# Nanobody mutations against zebrafish glutaredoxin 3

This site on the glutaredoxin domain of Danio rerio glutaredoxin 3 mixes aromatic and aliphatic side chains with acidic and basic ones. A binder has to cover the greasy surfaces without stranding polar groups away from water. All structures and binding effects described here were computed, not measured.

Target sequence: NQRLKRLINAAPCMLFMKGSPQEPRCGFSRQIIQILKDHNVQYSSFDILSDEEVRQGLKTYSNWPTYPQVYVSGELIGGLDIVKELVESGELENTFPKTVSLE

Starting nanobody: QLQLVESGGGLVQAGGSMRLSCAASGTLVIAGMGWHRQAPGKQRELVARILVVVTLYDDSVKGRFTISRDNTKNTVYLQMNSLKVEDTAVYYCAAKAIPPDSEDENYPYYWGQGTQVTVSS

Predicted starting complex, target first:
């Protein structure tokens, strides 16, 4: 689990997704990318399709079975549905104040 | 399947306190839990919701109500202080939950049966 912890903490905001931001491989990953872009959130990403140990390991590590998964300062925020709730409630910018934003 | 069981409702005098509990049972991962209420003749409205790292409150209950969660029992609580007659309603526990063997985000919303809270003057 030390490798998973290092990956989660590799940037202030880490997104674990199916595919890459340039070529998302599922509709959920594509949607969260668009939300992050629309709100000028800077993030780093990891394509879990490229690493089966990470793909399966994060589910257990975080007790969260779905992708995408987004982390801020090493803390799981949730997936697409949670990020949508943060947008609707106006809490997205408050939740991501620890990430670098180019506004 | 997820089942939600509310408890703790009843009659209380204005200015008093009451604590509601909602126990979740089942094999699903809980993505978020919360409380809604429905007063007679009104639409069901959000009271409080606890997500992974964020809690949300309706403006009418901020400072008086506190939502909390005991993950070891899959139980969420609503501590209601400084109760007002206007808080009289049926309070419903609600949850979004994820099947543990699904990688796709398609979470059904689950509701409890509701518990009556009556605040008398």
């Amino acid at each position: 689990n030390q490798r998973l912890k290092r990956l989660i903490n590799a940037a202030p905001c880490m997104l674990f997704m199916k595919g890459s931001p340039q070529e998302p491989r599922c509709g959920f990953s594509r949607q969260i990318i668009q939300i992050l872009k629309d709100h000028n959130v800077q993030y780093s990403s990891f394509d879990i399709l490229s690493d089966e140990e990470v793909r399966q390991g994060l589910k257990t590590y975080s007790n969260w079975p779905t992708y995408p998964q987004v982390y801020v300062s090493g803390e799981l925020i949730g997936g697409l549905d949670i990020v949508k709730e943060l947008v609707e409630s106006g809490e997205l910018e408050n939740t991501f104040p620890k990430t670098v934003s180019l506004e | 399947q997820l089942q939600l069981v509310e408890s703790g409702g009843g009659l209380v005098q204005a200015g008093g306190s009451m604590r509601l509990s909602c126990a979740a049972s089942g094999t699903l991962v809980i993505a978020g839990m919360g409380w809604h209420r429905q007063a007679p003749g009104k639409q069901r409205e959000l009271v409080a919701r606890i997500l992974v790292v964020v809690t949300l409150y309706d403006d009418s209950v901020k400072g008086r109500f506190t939502i909390s969660r005991d993950n070891t029992k899959n139980t969420v609580y609503l501590q209601m202080n400084s109760l007002k007659v206007e808080d009289t309603a049926v309070y419903y526990c609600a949850a979004k939950a994820i099947p543990p063997d699904s990688e796709d985000e398609n979470y059904p919303y689950y509701w409890g049966q509701g518990t009556q809270v009556t605040v008398s003057s």

Residues are numbered sequentially along each chain, not by an antibody scheme, and all mutations were in the binder.

## 1. A31V, R49Y, V53Y

Combining A31V, R49Y and V53Y gave a large predicted loss against the starting design. Originally, binder A31 touched target W64, binder R49 formed a salt bridge with target E85, and binder V53 lay against target E75 and I77. The mutant could not be placed reliably, so lost charge pairing and added bulk remained only possible causes.

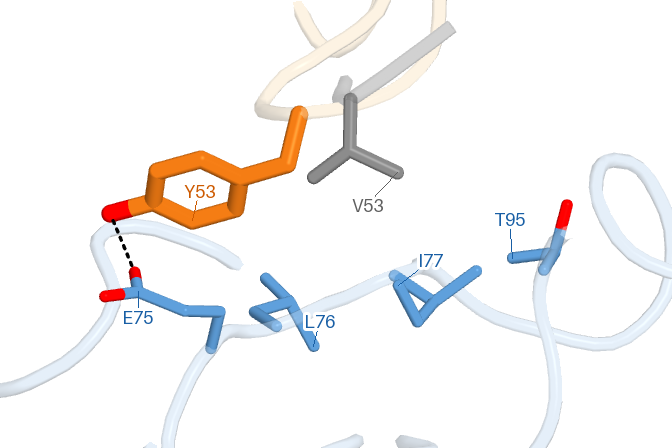
V53Y is shown with the old side chain gray, the new one orange, and target E75, L76, I77 and T95 blue. Each close-up shows one of several predicted models, with close polar atoms joined by dashes; the discussion ignores those that don't recur across predictions.

## 2. L56I, I98M, S102A

L56I, I98M and S102A produced a predicted gain and were carried forward. In CDR3, M98 kept isoleucine's contacts with target W64 and P65 and also reached T66, perhaps because methionine is longer and more flexible. Binder I56 retained target S89 but dropped E91, while position 102 stayed at the fringe. No mutation could be credited individually.

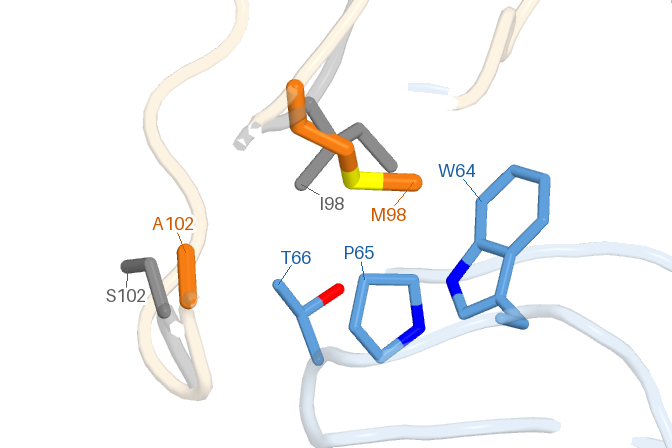
I98M and S102A are shown with target W64, P65 and T66.

## 3. D104E, N106I, Y107F

With D104E, N106I and Y107F, the result was a predicted loss against design 2, the best design so far. Lengthening binder residue 104 preserved its charge but broke a salt bridge to target K18 and loosened contact with target F28. Binder F107 gained target W64 but lacked the hydroxyl that had bonded to the target D81 backbone. Position 106 made no lasting contact either way.

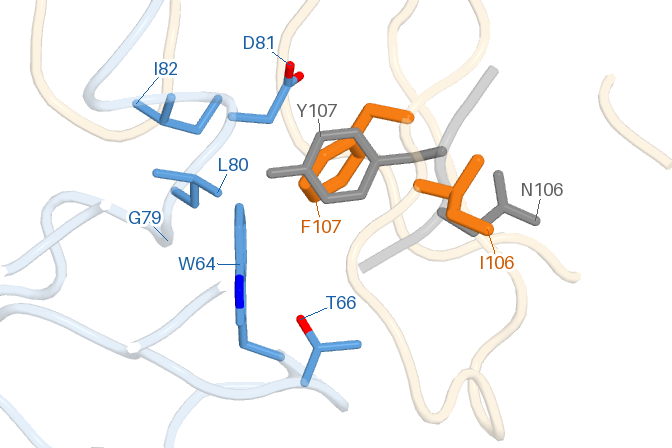
Y107F and N106I are shown with target W64, T66, D81 and I82.

## 4. V29M, M98V, E105L

V29M, M98V and E105L led to a large predicted loss. Binder E105 had accepted hydrogen bonds from the backbone of target L80 and D81, and leucine occupied that spot with no means of replacing them. The shorter binder V98 kept only target P65, while M29 in CDR1 added target N63. Either CDR3 change could have outweighed that addition.

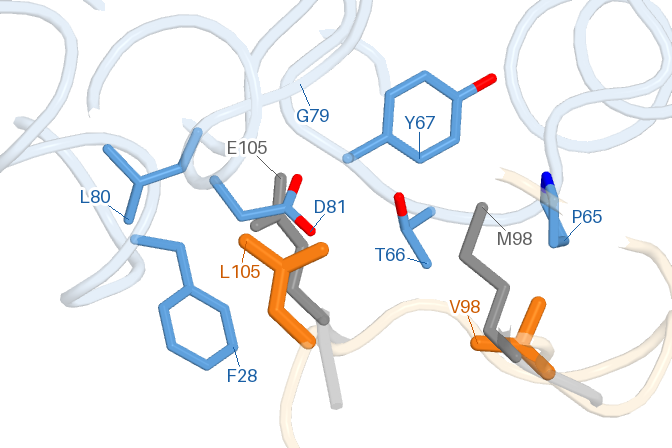
E105L and M98V are shown with target F28, P65, L80 and D81.

## 5. Y107F

Y107F alone brought a predicted loss. The ring gained contact with target W64 but gave up its hydrogen bond to the target D81 backbone. Binder E103 also lost salt bridges to target K18 and R55, suggesting that the hydroxyl had helped position CDR3 in this design.

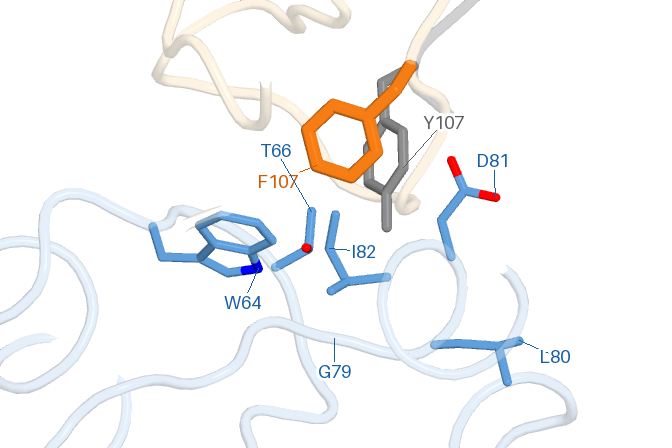
Y107F is shown with target W64, L80 and D81.

## 6. R49N, A102L, E105L

The design carrying R49N, A102L and E105L showed a large predicted loss. Short, neutral N49 in CDR2 could not maintain the salt bridge to target E85, and binder L105 again forfeited the backbone hydrogen bonds. Binder L102 reached target K59, apparently too little to compensate.

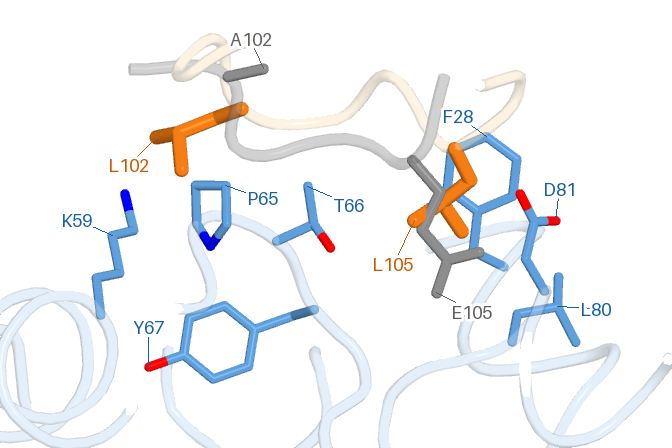
E105L and A102L are shown with target F28, K59, T66 and L80.

## 7. G32A, M98I, D104E

G32A, M98I and D104E together yielded a predicted loss. Returning binder position 98 to isoleucine removed its contact with target T66, a possible cause. Binder E104 kept the salt bridge to target K18, although binder E103 lost its own to that lysine. The added methyl of binder A32 only grazed target I82.

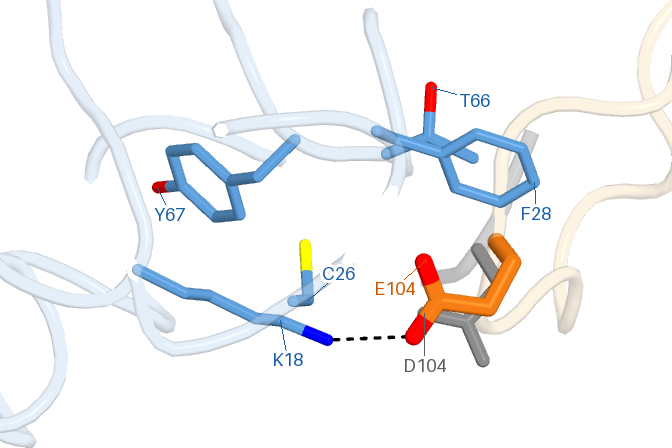
D104E is shown with target K18, F28 and T66.

## 8. T55P, D104E, Y107F

T55P, D104E and Y107F gave a slight predicted gain over design 2, and all three were kept. Binder P55 only brushed target E91, binder E104 lost the salt bridge to target K18, and binder F107 again exchanged a hydrogen bond for contact with target W64. Elsewhere, binder V29 gained target N63 and W64, and binder L51 gained target L86.

Since Y107F alone had been unfavorable, context seemed to matter. Proline may have helped by restricting the CDR2 backbone, but it was never tested alone.

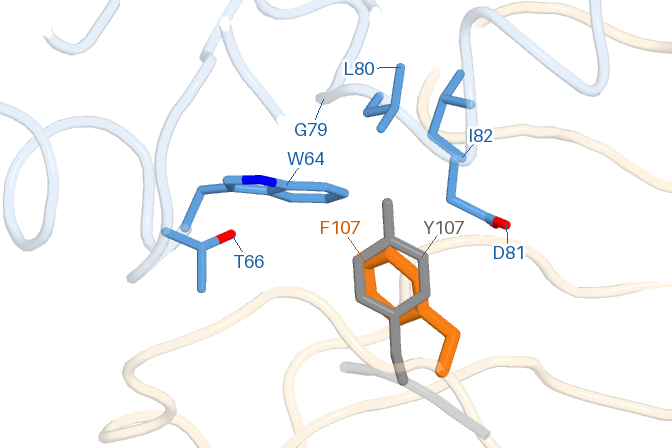
Y107F is shown with target W64, T66 and D81.

## 9. V29Y, K96H, E105M

For V29Y, K96H and E105M, the outcome was a large predicted loss against design 8, now the best design so far. Binder K96 had paired with both target D81 and E85, whereas histidine, usually neutral, hydrogen-bonded only to D81. Binder M105 lost the backbone hydrogen bonds and most of its packing, and binder Y29 lost target W64. The missing polar interactions were a plausible cause.

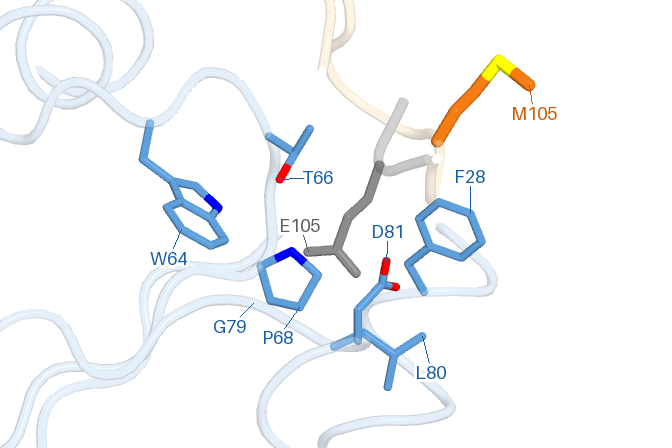
E105M is shown with target F28, T66, L80 and D81.

## 10. V54Y

V54Y caused a large predicted loss. This CDR2 valine had rested against target L86 and E91. Tyrosine made a hydrogen bond to E91 but left L86, and binder V29 and L51 also shed contacts. The bulky ring may have shifted the binder on the surface.

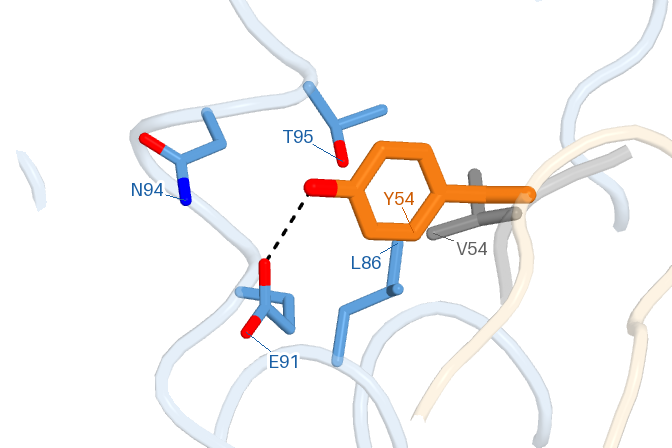
V54Y is shown with target L86, E91, N94 and T95.

## 11. V54T

V54T left predicted binding essentially unchanged and was not kept. Threonine, close to valine in shape, held on to target L86 while releasing E91. Set beside the tyrosine result, this suggested that size mattered more here than a fully nonpolar side chain.

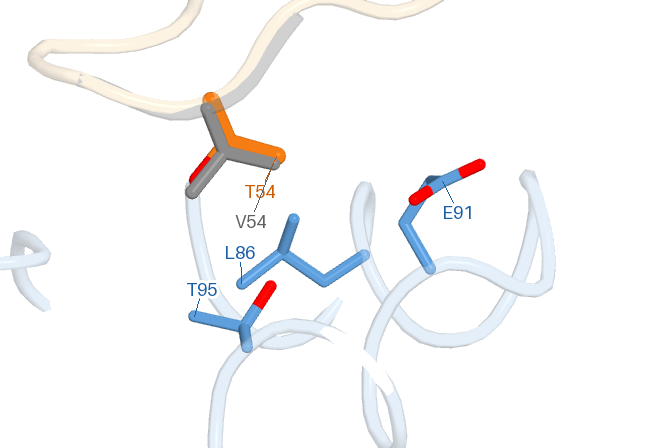
V54T is shown with target L86, E91 and T95.

## 12. I56H

I56H resulted in a predicted loss. Isoleucine had lain against target E85 and S89, while histidine hydrogen-bonded to target E91 instead. Binder R49 also switched its salt bridge from target E85 to E91. The new polar contacts may have drawn CDR2 away from a more favorable arrangement.

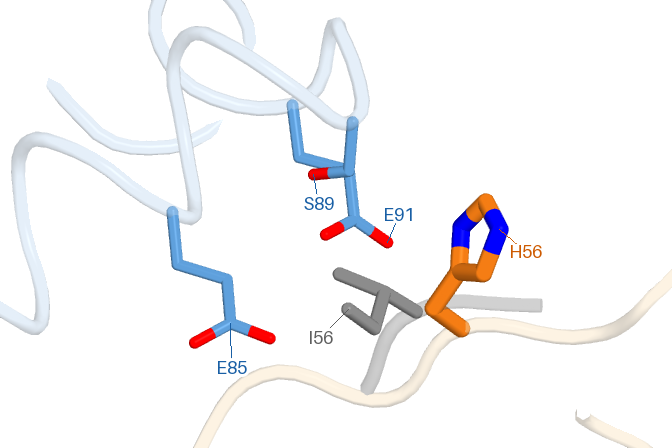
I56H is shown with target E85, S89 and E91.

## 13. V54T, I56L, M98I

V54T, I56L and M98I added up to a large predicted loss. Binder T54 preserved valine's contacts, but binder L56 moved from target E85 and S89 to E91, and binder I98 lost target T66. Because V54T alone had been neutral, the two reversions were the likelier causes.

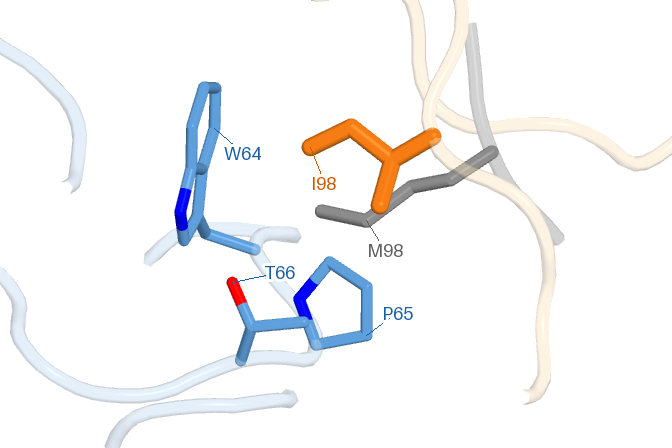
M98I is shown with target W64, P65 and T66.

## 14. M98F

The single mutation M98F produced a large predicted loss. Phenylalanine touched the same target residues as methionine, W64, P65 and T66, so its own contacts did not explain the result. Binder V29 lost target W64 and P65, however, hinting that the rigid ring displaced CDR1.

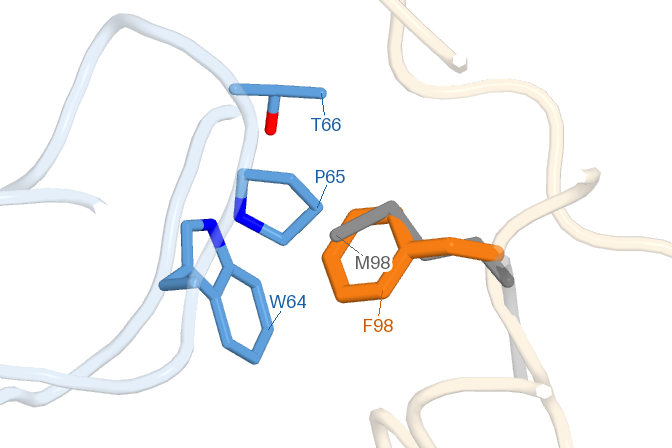
M98F is shown with target W64, P65 and T66.

## 15. V52L

V52L delivered a predicted gain and was kept. This CDR2 residue maintained contact with target W64 and I82 while exchanging target I77 for L76. Leucine's extra reach probably let it fill this hydrophobic patch more closely.

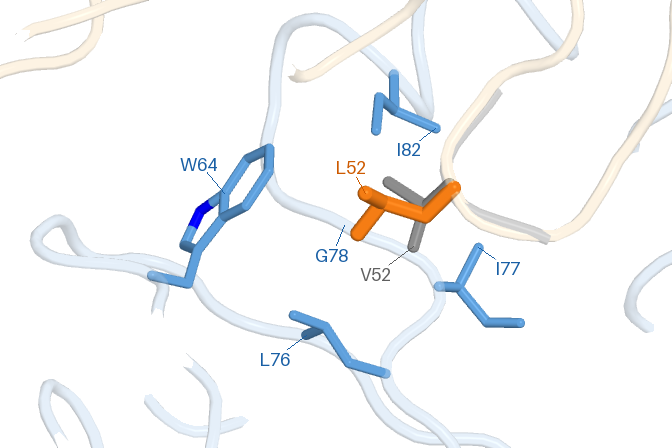
V52L is shown with target W64, L76, I77 and I82.

## What the target asks of a binder

Design 15 was the best overall, carrying V52L, T55P, L56I, I98M, S102A, D104E and Y107F. It showed a large predicted gain over the start, with moderate confidence in the modelled interface.

Final sequence: QLQLVESGGGLVQAGGSMRLSCAASGTLVIAGMGWHRQAPGKQRELVARILLVVPIYDDSVKGRFTISRDNTKNTVYLQMNSLKVEDTAVYYCAAKAMPPDAEEENFPYYWGQGTQVTVSS

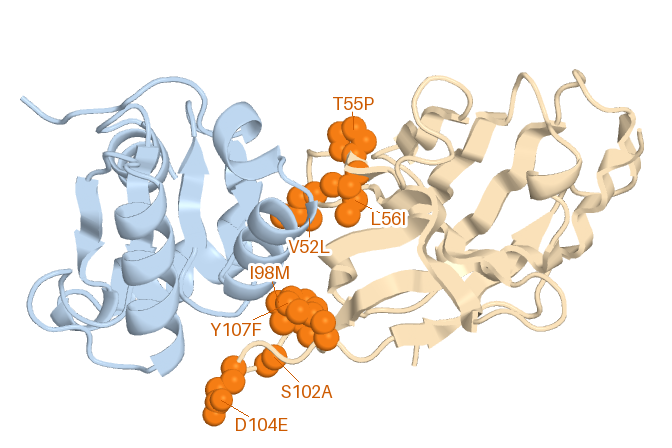
The final complex is shown with the target pale blue, the binder pale orange and the mutated side chains as orange spheres.

The predictions favored nonpolar cover around target W64: leucine at binder position 52 and flexible methionine at 98, alongside binder V29, A31 and F107. Along the target helix bearing E85, L86 and S89, they favored a small branched residue at binder position 54 and isoleucine at 56.

They also favored keeping three charged binder residues: E105 at the backbone of target L80 and D81, K96 between target D81 and E85, and R49 beside target E85. Every design that replaced any of them had a large predicted loss, though always with other mutations present.

The clearest substitutions to avoid were tyrosine at binder position 54, histidine at 56 and phenylalanine at 98, each a predicted loss on its own. Phenylalanine at 107 was also unfavorable alone, and was accepted only together with T55P and D104E.